A lysine projects from a helix of the target, a DUF305 domain-containing protein from Falsirhodobacter sp. alg1, and hydrogen-bonds to the backbone of the starting nanobody's CDR3 loop. The structures and the changes in binding described here all come from computation, and none has been checked by experiment.

Target sequence: MLIKKTTLAAVMTVLVASPVVAQSSMEHSGHMQGSMADHMDVMQTMMHSMDHLPSTGNADADFLLMMIPHHQSAIDMAKVELEQGEDPETREMAEKIISAQQDEITGMKAMLDRLGFEAPE

Starting nanobody: QVQLVESGGGLVQAGGSLRLSCAASGFTSDYYVVYWYRQAPGKEREWVAAISMRGGITRYADSVKGRFTISRDNAKNTVYLQMNSLKPEDTAVYYCNVIDLSGPYSINKYWGQGTQVTVSA

Predicted complex (target, then binder):
């Protein structure tokens, strides 16, 4: 019955410190605000995915394994634009990017299957 | 299937207000964006406002900033467009447009049938 009292103290500490520091830092840095932060998060996700890829000893498979997460990141960045962008022409470009890169990912996964390698998830 | 139903249009005098609704059904997640577009007779369709359902990020065309407010109710999968200080140039058919971002490599686009807004001088 005594464990529940510690939860209130932790919540209070986290709520007070985090919002003030984050807000102040983001207001003074162009790189840390708005959609640019979301694009950087997409790039980090891509890099994480690439770090876990095996070296296959097959140049074709290595290329396909690297290009799939590369294309996924472009799709994810285009989705950031669709979610946050105001300019209709830029949003139209984002839609075209998604469509083209989706087709290429589908093809690259099929090539990996034919070569006997498992596509990344 | 995905369905979009716009409502809330009508006839109003200049300076008046209307509230449009876009009720969406058939989505399995909140990873979609709702756009409002409008089209006046003899003119091209133009973007008005947008809201992301996941993040609540709002955007407005310059012509409506300060007069229109977009909002969401995720529990009802409904987006509202509060239109204040209406002008005769706001007269148009208003369309709800949804882009579903939940596919890992793709998007799906949906359009409502539109709701007429008429602002008399």
């Amino acid at each position: 019955m005594l464990i529940k009292k510690t939860t209130l103290a932790a919540v209070m500490t986290v709520l007070v410190a985090s919002p003030v520091v984050a807000q102040s830092s983001m207001e003074h840095s162009g790189h840390m605000q708005g959609s640019m932060a979301d694009h950087m998060d997409v790039m980090q996700t891509m890099m994480h995915s690439m770090d876990h890829l095996p070296s296959t000893g097959n140049a074709d498979a290595d290329f396909l394994l690297m290009m799939i997460p590369h294309h996924q990141s472009a799709i994810d960045m285009a989705k950031v634009e669709l979610e946050q962008g105001e300019d209709p022409e830029t949003r139209e470009m984002a839609e075209k990017i998604i469509s083209a890169q989706q087709d290429e990912i589908t093809g690259m996964k099929a090539m990996l299957d034919r070569l006997g390698f498992e596509a990344p998830e | 299937q995905v369905q979009l139903v716009e409502s809330g249009g009508g006839l109003v005098q200049a300076g008046g207000s209307l509230r449009l609704s876009c009720a969406a059904s058939g989505f399995t997640s909140d990873y979609y964006v709702v756009y409002w577009y409008r089209q006046a007779p003899g003119k091209e369709r133009e973007w008005v406002a947008a809201i992301s359902m996941r993040g609540g990020i709002t955007r407005y065309a310059d012509s409506v900033k300060g007069r229109f407010t977009i909002s969401r109710d995720n529990a009802k999968n409904t987006v509202y467009l509060q239109m204040n200080s209406l002008k005769p140039e706001d007269t148009a058919v208003y369309y709800c447009n949804v882009i579903d971002l939940s596919g890992p490599y793709s998007i799906n686009k949906y359009w409502g049938q539109g709701t007429q807004v008429t602002v008399s001088a």

Residues are numbered sequentially along each chain, not by an antibody scheme. The lysine is target Lys79, in a largely helical site. The binder's CDR3 runs from target Gln72 and Gln102 to Leu82 and Glu95, while CDR1, CDR2 and the framework cover target Leu82 through Glu86 and Arg91. Each round modifies the running best, initially the starting nanobody, and is compared with it.

## Round 1: Tyr105Asp

The CDR3 replacement Tyr105Asp is predicted to bind worse and is dropped. The tyrosine lies against target Gln72, Ile75 and Gln102 and hydrogen-bonds to target Lys109. The variant has no reliable pose, but aspartate is probably too short to span that surface.

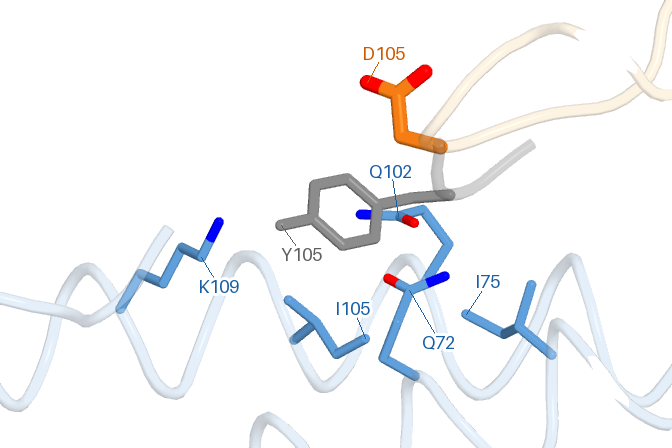
Tyr105Asp near target Gln72, Ile75, Gln102, Ile105 and Lys109, with the old side chain gray, the new one orange and target residues blue. Throughout, dashed lines are the polar contacts of just the one model drawn; the text follows the consensus of the predictions, so the two can differ.

## Round 2: Tyr31Lys

With Tyr31Lys in CDR1, the nanobody is predicted to bind far worse, so the tyrosine stays. It only grazes target Lys79 and Glu83, and the lysine variant cannot be placed with confidence. Such light contact does not explain so large a loss.

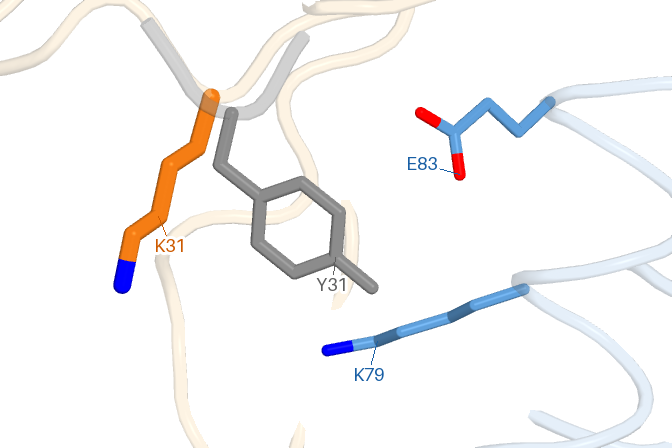
Tyr31Lys laid onto the earlier pose, beside target Lys79 and Glu83.

## Round 3: Tyr31His

Tyr31His is predicted to bind far worse as well and is discarded. Histidine offers a smaller aromatic ring near target Lys79 and Glu83, yet the pose is again uncertain. The tyrosine may support the shape of the binder's own loops, a role that target contacts would not reveal.

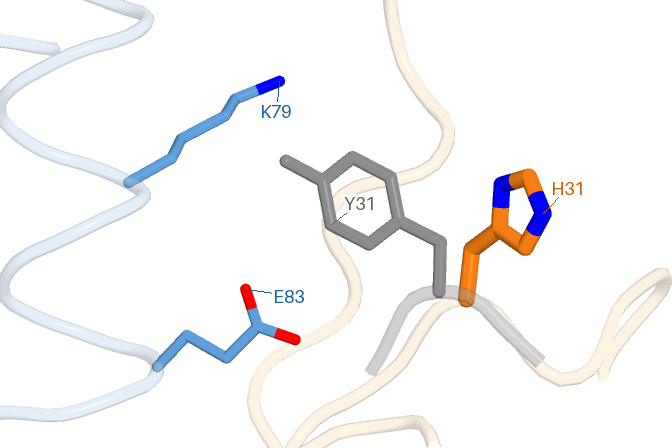
Tyr31His laid onto the earlier pose, with target Lys79 and Glu83.

## Round 4: Ile57Val and Ile99Pro

Ile57Val in CDR2 and Ile99Pro in CDR3 give a design predicted to bind far worse, and neither is kept. Binder Ile57 rests on target Gln84, while Ile99 brushes target Leu82 and Glu95. Valine shortens a packing side chain, and proline removes a backbone NH and may distort the base of CDR3. No dependable pose emerges, and either could be responsible.

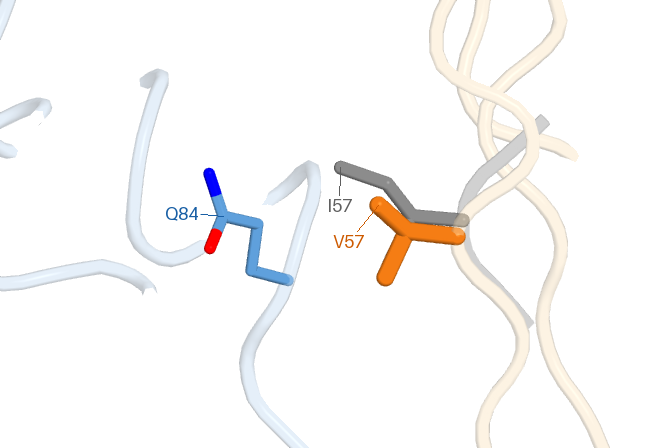
Ile57Val laid onto the earlier pose, next to target Gln84.

## Round 5: Gly103Ser

The nanobody is predicted to bind worse with Gly103Ser in CDR3, and the running best is unchanged. The glycine hydrogen-bonds to target Lys79 through its backbone, which serine could in principle also do. The variant's pose is unresolved, and the contacts leave the loss unexplained.

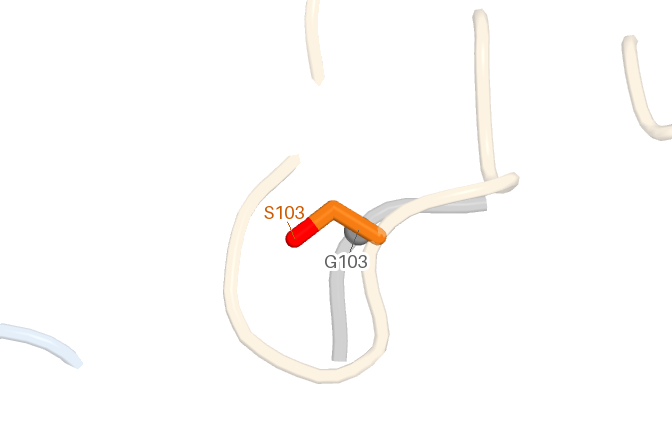
Gly103Ser laid onto the earlier pose, with no target residue close enough to be drawn.

## Round 6: Tyr105Asp and Ser106Glu

Paired in CDR3, Tyr105Asp and Ser106Glu are predicted to bind worse and are set aside. Binder Ser106 sits at the edge of contact with target Lys79, Ile98 and Gln102, and the variant has no trustworthy pose. Removing the tyrosine's packing and hydrogen bond is already unfavorable in round 1, so this shows only that the glutamate does not rescue it.

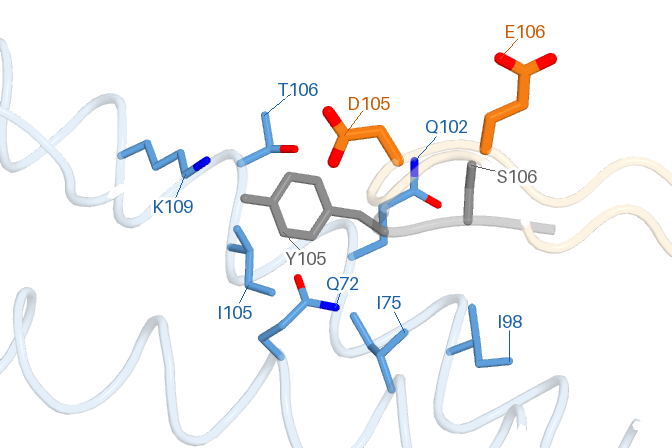
Tyr105Asp and Ser106Glu laid onto the earlier pose, among target Gln72, Ile75, Ile98, Gln102, Ile105, Thr106 and Lys109.

## Round 7: Tyr31Asp and Ser106Pro

A variant carrying Tyr31Asp and Ser106Pro is predicted to bind far worse and is not retained. Both original residues touch the target only lightly, and the variant cannot be positioned reliably. The result fits the earlier sensitivity of binder position 31, although a proline stiffening CDR3 could also contribute.

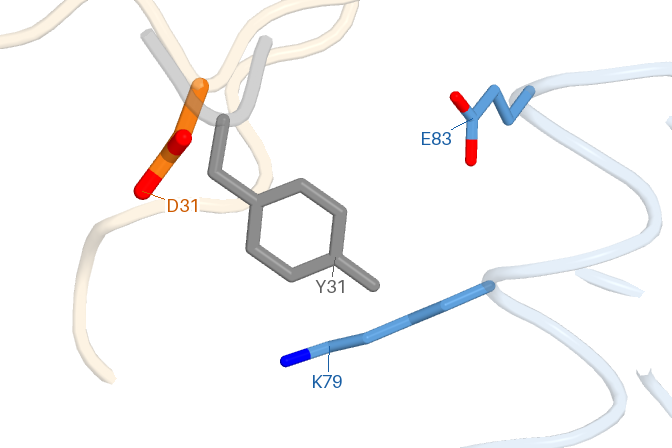
Tyr31Asp beside target Lys79 and Glu83.

## Round 8: Ile99Glu and Ile107Tyr

Ile99Glu with Ile107Tyr, both in CDR3, is predicted to bind worse, so the isoleucines remain. Binder Ile107 packs against target Leu82 and Glu95, which Ile99 just reaches. Glutamate might be repelled by Glu95, and tyrosine might crowd the patch. With a paired change and no secure pose, both explanations are tentative.

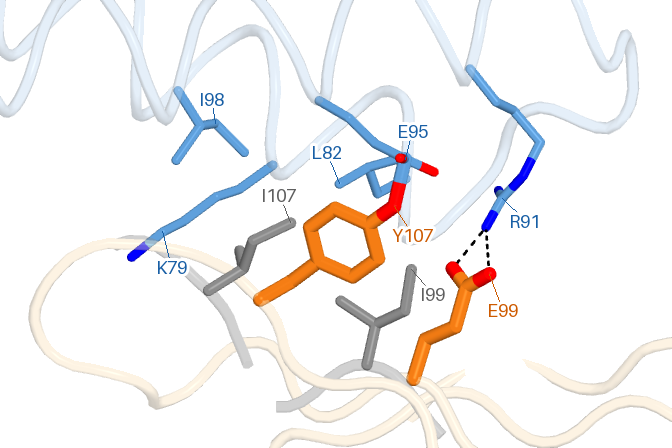
Ile107Tyr and Ile99Glu near target Lys79, Leu82, Arg91, Glu95 and Ile98.

## Round 9: Tyr105Phe

Tyr105Phe is predicted to bind about as well as the running best and is not adopted. Phenylalanine still packs against target Gln72 and Gln102, but loses the contact with Ile75 and, lacking a hydroxyl, the hydrogen bond to target Lys109. Set beside the aspartate result, this suggests that side-chain reach matters more than that bond.

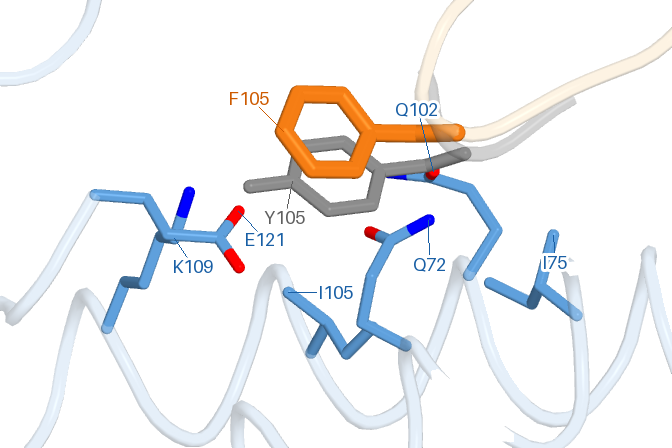
Tyr105Phe with target Gln72, Ile75, Gln102, Ile105, Lys109 and Glu121.

## Round 10: Arg54Gln

The CDR2 replacement Arg54Gln leaves predicted binding essentially unchanged, and the arginine is retained. It only skims target Glu83, and glutamine makes no lasting contact. A positive charge near an acidic residue seems to add little unless the side chains actually pair.

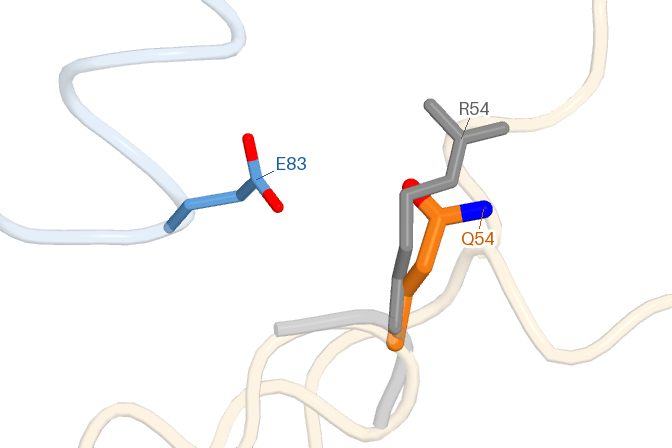
Arg54Gln near target Glu83.

## Round 11: Gly55Arg and Gly103Asp

Gly55Arg in CDR2 together with Gly103Asp in CDR3 is predicted to bind better and becomes the running best. Where glycine hardly meets target Glu83, the long, positive Arg55 forms a salt bridge with target Asp38. Binder Asp103 makes no steady contact, giving up the backbone bond to target Lys79.

Elsewhere, binder Pro104 trades its backbone bond to target Gln72 for packing on Gln102. Binder Ile107 loses its packing on target Leu82, as does binder Lys109 on target Glu95. The salt bridge is a plausible source of the gain, but neither replacement is tested alone.

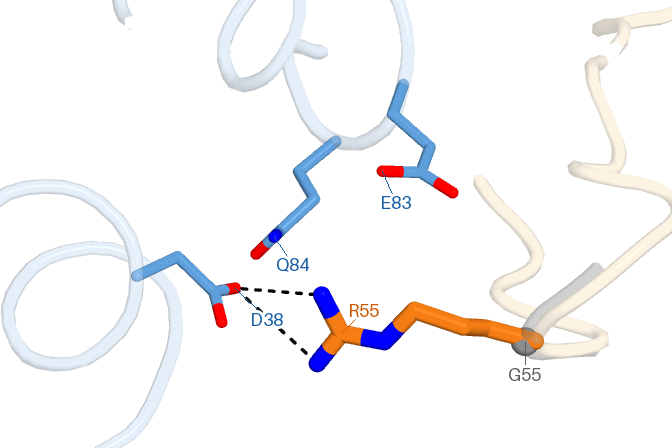
Gly55Arg with target Asp38, Glu83 and Gln84.

## Round 12: Pro104Lys

With Pro104Lys in CDR3, the design is predicted to bind better and takes over as the running best. Proline packs against target Gln102, whereas lysine lies along target Gln72 and hydrogen-bonds to the backbone of the C-terminal Glu121. Binder Asp103 gains a backbone bond to target Lys79, and Tyr105 gains packing on target Gln72 and Ile105, although a salt bridge between framework Lys65 and target Glu86 is lost. The lysine probably helps through its reach and by freeing the loop from proline's constraint.

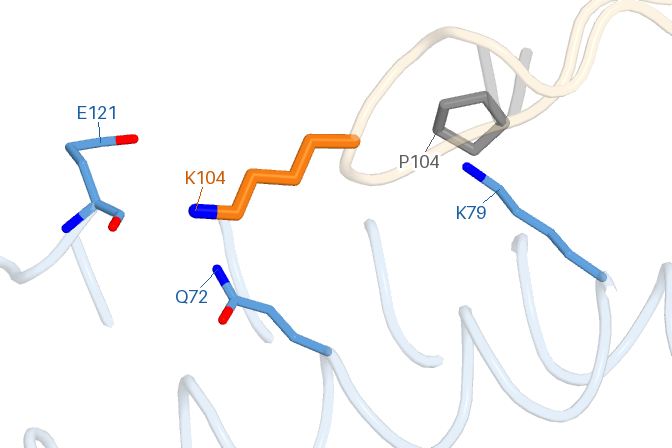
Pro104Lys with target Gln72, Lys79 and Glu121, the old binder laid onto the new pose.

## Round 13: Tyr35Gln

Tyr35Gln in CDR1 is predicted to bind about the same and is not carried forward. Tyrosine hydrogen-bonds to the backbone of target Leu82 and packs against Arg91, while glutamine hydrogen-bonds to Arg91 instead. The bridge from binder Lys65 to target Glu86 returns, and the backbone of binder Ser106 bonds to target Lys79. The gains and losses appear to balance.

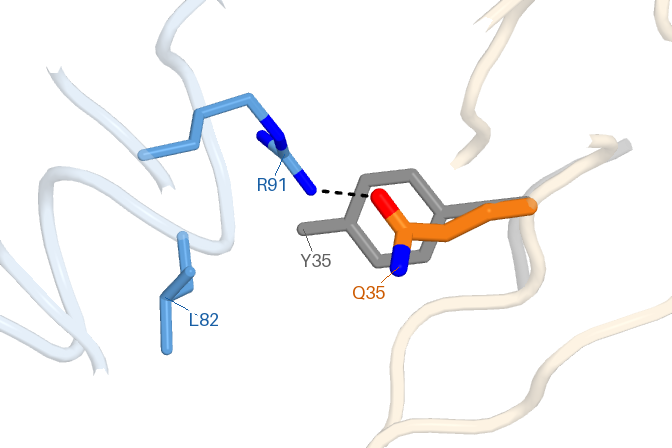
Tyr35Gln beside target Leu82 and Arg91.

## Round 14: Arg55Lys and Ile107Leu

Though conservative, Arg55Lys and Ile107Leu together are predicted to bind worse and are dropped. In the running best, Arg55 bridges both target Asp38 and Glu83. Lysine, without the broad guanidinium group, keeps only Asp38, and binder Arg54 takes up Glu83. Leucine preserves the packing that Ile107 now makes with target Leu82, Glu95 and Ile98.

Binder Lys65 regains target Glu86, but binder Lys104 approaches the like-charged target Lys109. Packing is also lost between binder Tyr105 and target Gln72 and Ile105, and between binder Lys109 and target Glu95. These scattered changes cannot be assigned to either replacement.

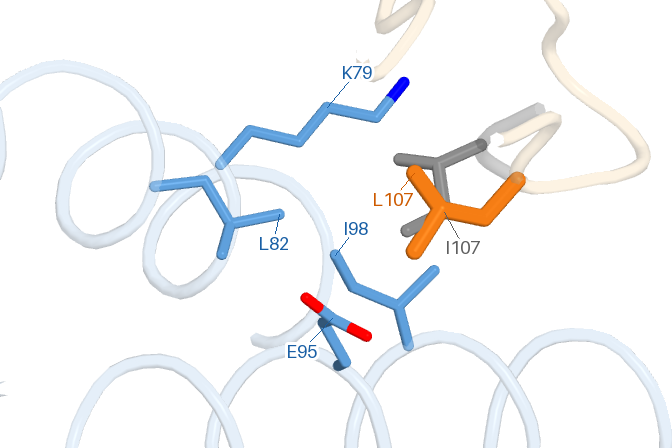
Ile107Leu with target Lys79, Leu82, Glu95 and Ile98.

## Round 15: Tyr105Arg

The replacement Tyr105Arg is predicted to bind better, giving a new running best. The tyrosine packs against target Gln72, Ile105 and Lys109 and hydrogen-bonds to that lysine. Arginine packs against target Gln72, Gln102 and Ile105 and hydrogen-bonds to Gln72 and the backbone of Glu121. Binder Lys104 adds a backbone bond to target Lys79, and binder Lys65 again pairs with target Glu86. A long side chain tipped with hydrogen-bond donors apparently suits this surface enough to offset the nearby positive charge of target Lys109.

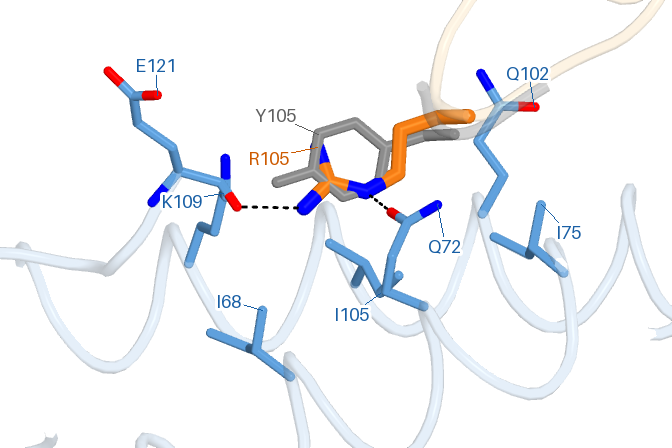
Tyr105Arg among target Ile68, Gln72, Ile75, Gln102, Ile105, Lys109 and Glu121.

## Round 16: Lys104Gly and Arg105Asp

The design is predicted to bind worse with Lys104Gly and Arg105Asp, and the running best stands. Glycine keeps the backbone bonds to target Gln72 and Lys79 but loses the packing on Gln72, and aspartate packs only against target Gln102. Neither reaches target Glu121. A new backbone bond from binder Ser106 to target Lys79 and the removal of a like-charge pairing evidently do not make up for the shorter side chains.

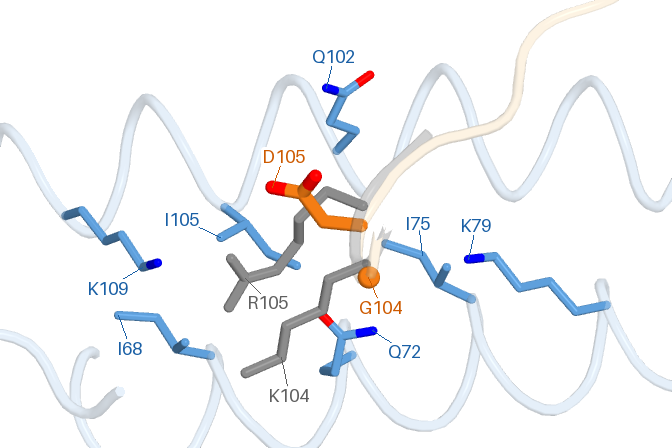
Arg105Asp and Lys104Gly near target Ile68, Gln72, Ile75, Lys79, Gln102, Ile105 and Lys109.

## Round 17: Lys104Ala and Lys109Gly

Lys104Ala combined with Lys109Gly in CDR3 is predicted to bind far worse and is discarded. Alanine gives up the contacts with target Gln72, Lys79 and Glu121 and only grazes Ile98 and Gln102. Glycine forfeits binder Lys109's packing and salt bridge with target Glu95. The nanobody shifts on the target, separating binder Ile99 from target Leu82 and breaking the bonds from binder Asp103 to target Lys79 and binder Arg105 to target Gln72. The lysines may anchor different parts of the loop, though their individual shares are unknown.

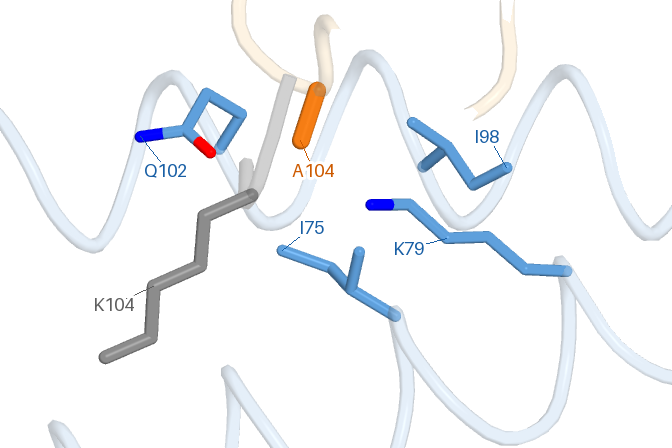
Lys104Ala with target Ile75, Lys79, Ile98 and Gln102, the old binder laid onto the new pose.

## Round 18: Asp103Glu and Ser106Gly

Together, Asp103Glu and Ser106Gly in CDR3 are predicted to bind better and become the running best. Glutamate keeps aspartate's backbone bond to target Lys79. Where serine only brushes target Lys79, Ile98 and Gln102, glycine makes a backbone bond to Lys79. Its flexibility may help the loop settle around that lysine, but serine forms this bond in some other variants, and neither replacement is isolated.

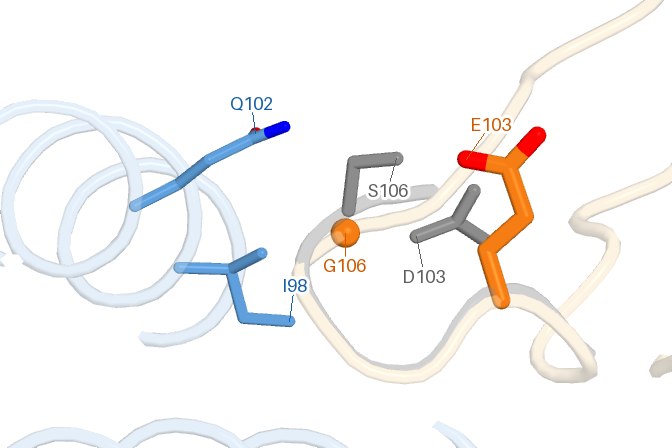
Ser106Gly and Asp103Glu near target Ile98 and Gln102.

## Design and interface

The best design overall carries Gly55Arg, Gly103Glu, Pro104Lys, Tyr105Arg and Ser106Gly. It is predicted to bind far better than the starting nanobody, and its interface is modelled with confidence.

Final nanobody: QVQLVESGGGLVQAGGSLRLSCAASGFTSDYYVVYWYRQAPGKEREWVAAISMRRGITRYADSVKGRFTISRDNAKNTVYLQMNSLKPEDTAVYYCNVIDLSEKRGINKYWGQGTQVTVSA

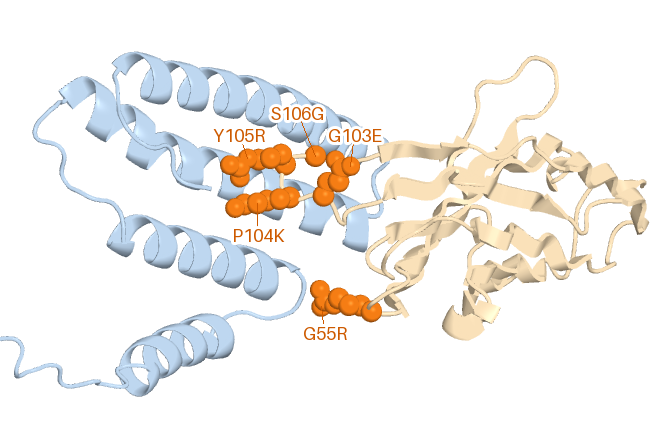
The whole final complex, with the target pale blue, the binder pale orange and side chains that differ from the start as orange spheres.

The predictions favor a CDR3 that presents its backbone to target Lys79, here through Leu101, Glu103, Lys104 and Gly106. They favor long, positive hydrogen-bond donors at binder positions 104 and 105, reaching target Gln72 and Glu121. The favored design also packs the aliphatic Leu101 and Ile107 against target Leu82 and pairs binder Lys109 with target Glu95.

Outside CDR3, binder Arg55 bridges target Asp38 and Glu83, and binder Lys65 meets target Glu86. Binder Val33, Trp47, Ser52, Ile57 and Arg59 cover the stretch from target Glu83 to Arg91, with tyrosine or glutamine serving about equally at binder position 35.

The predictions argue against replacing binder Tyr31, despite its slight contact, and against aspartate at position 105 or serine at 103. On the less certain evidence of paired replacements, they also disfavor shortening binder Lys104 and Lys109, placing proline at 99 or 106, and altering Arg55, Ile57, Ile99 or Ile107.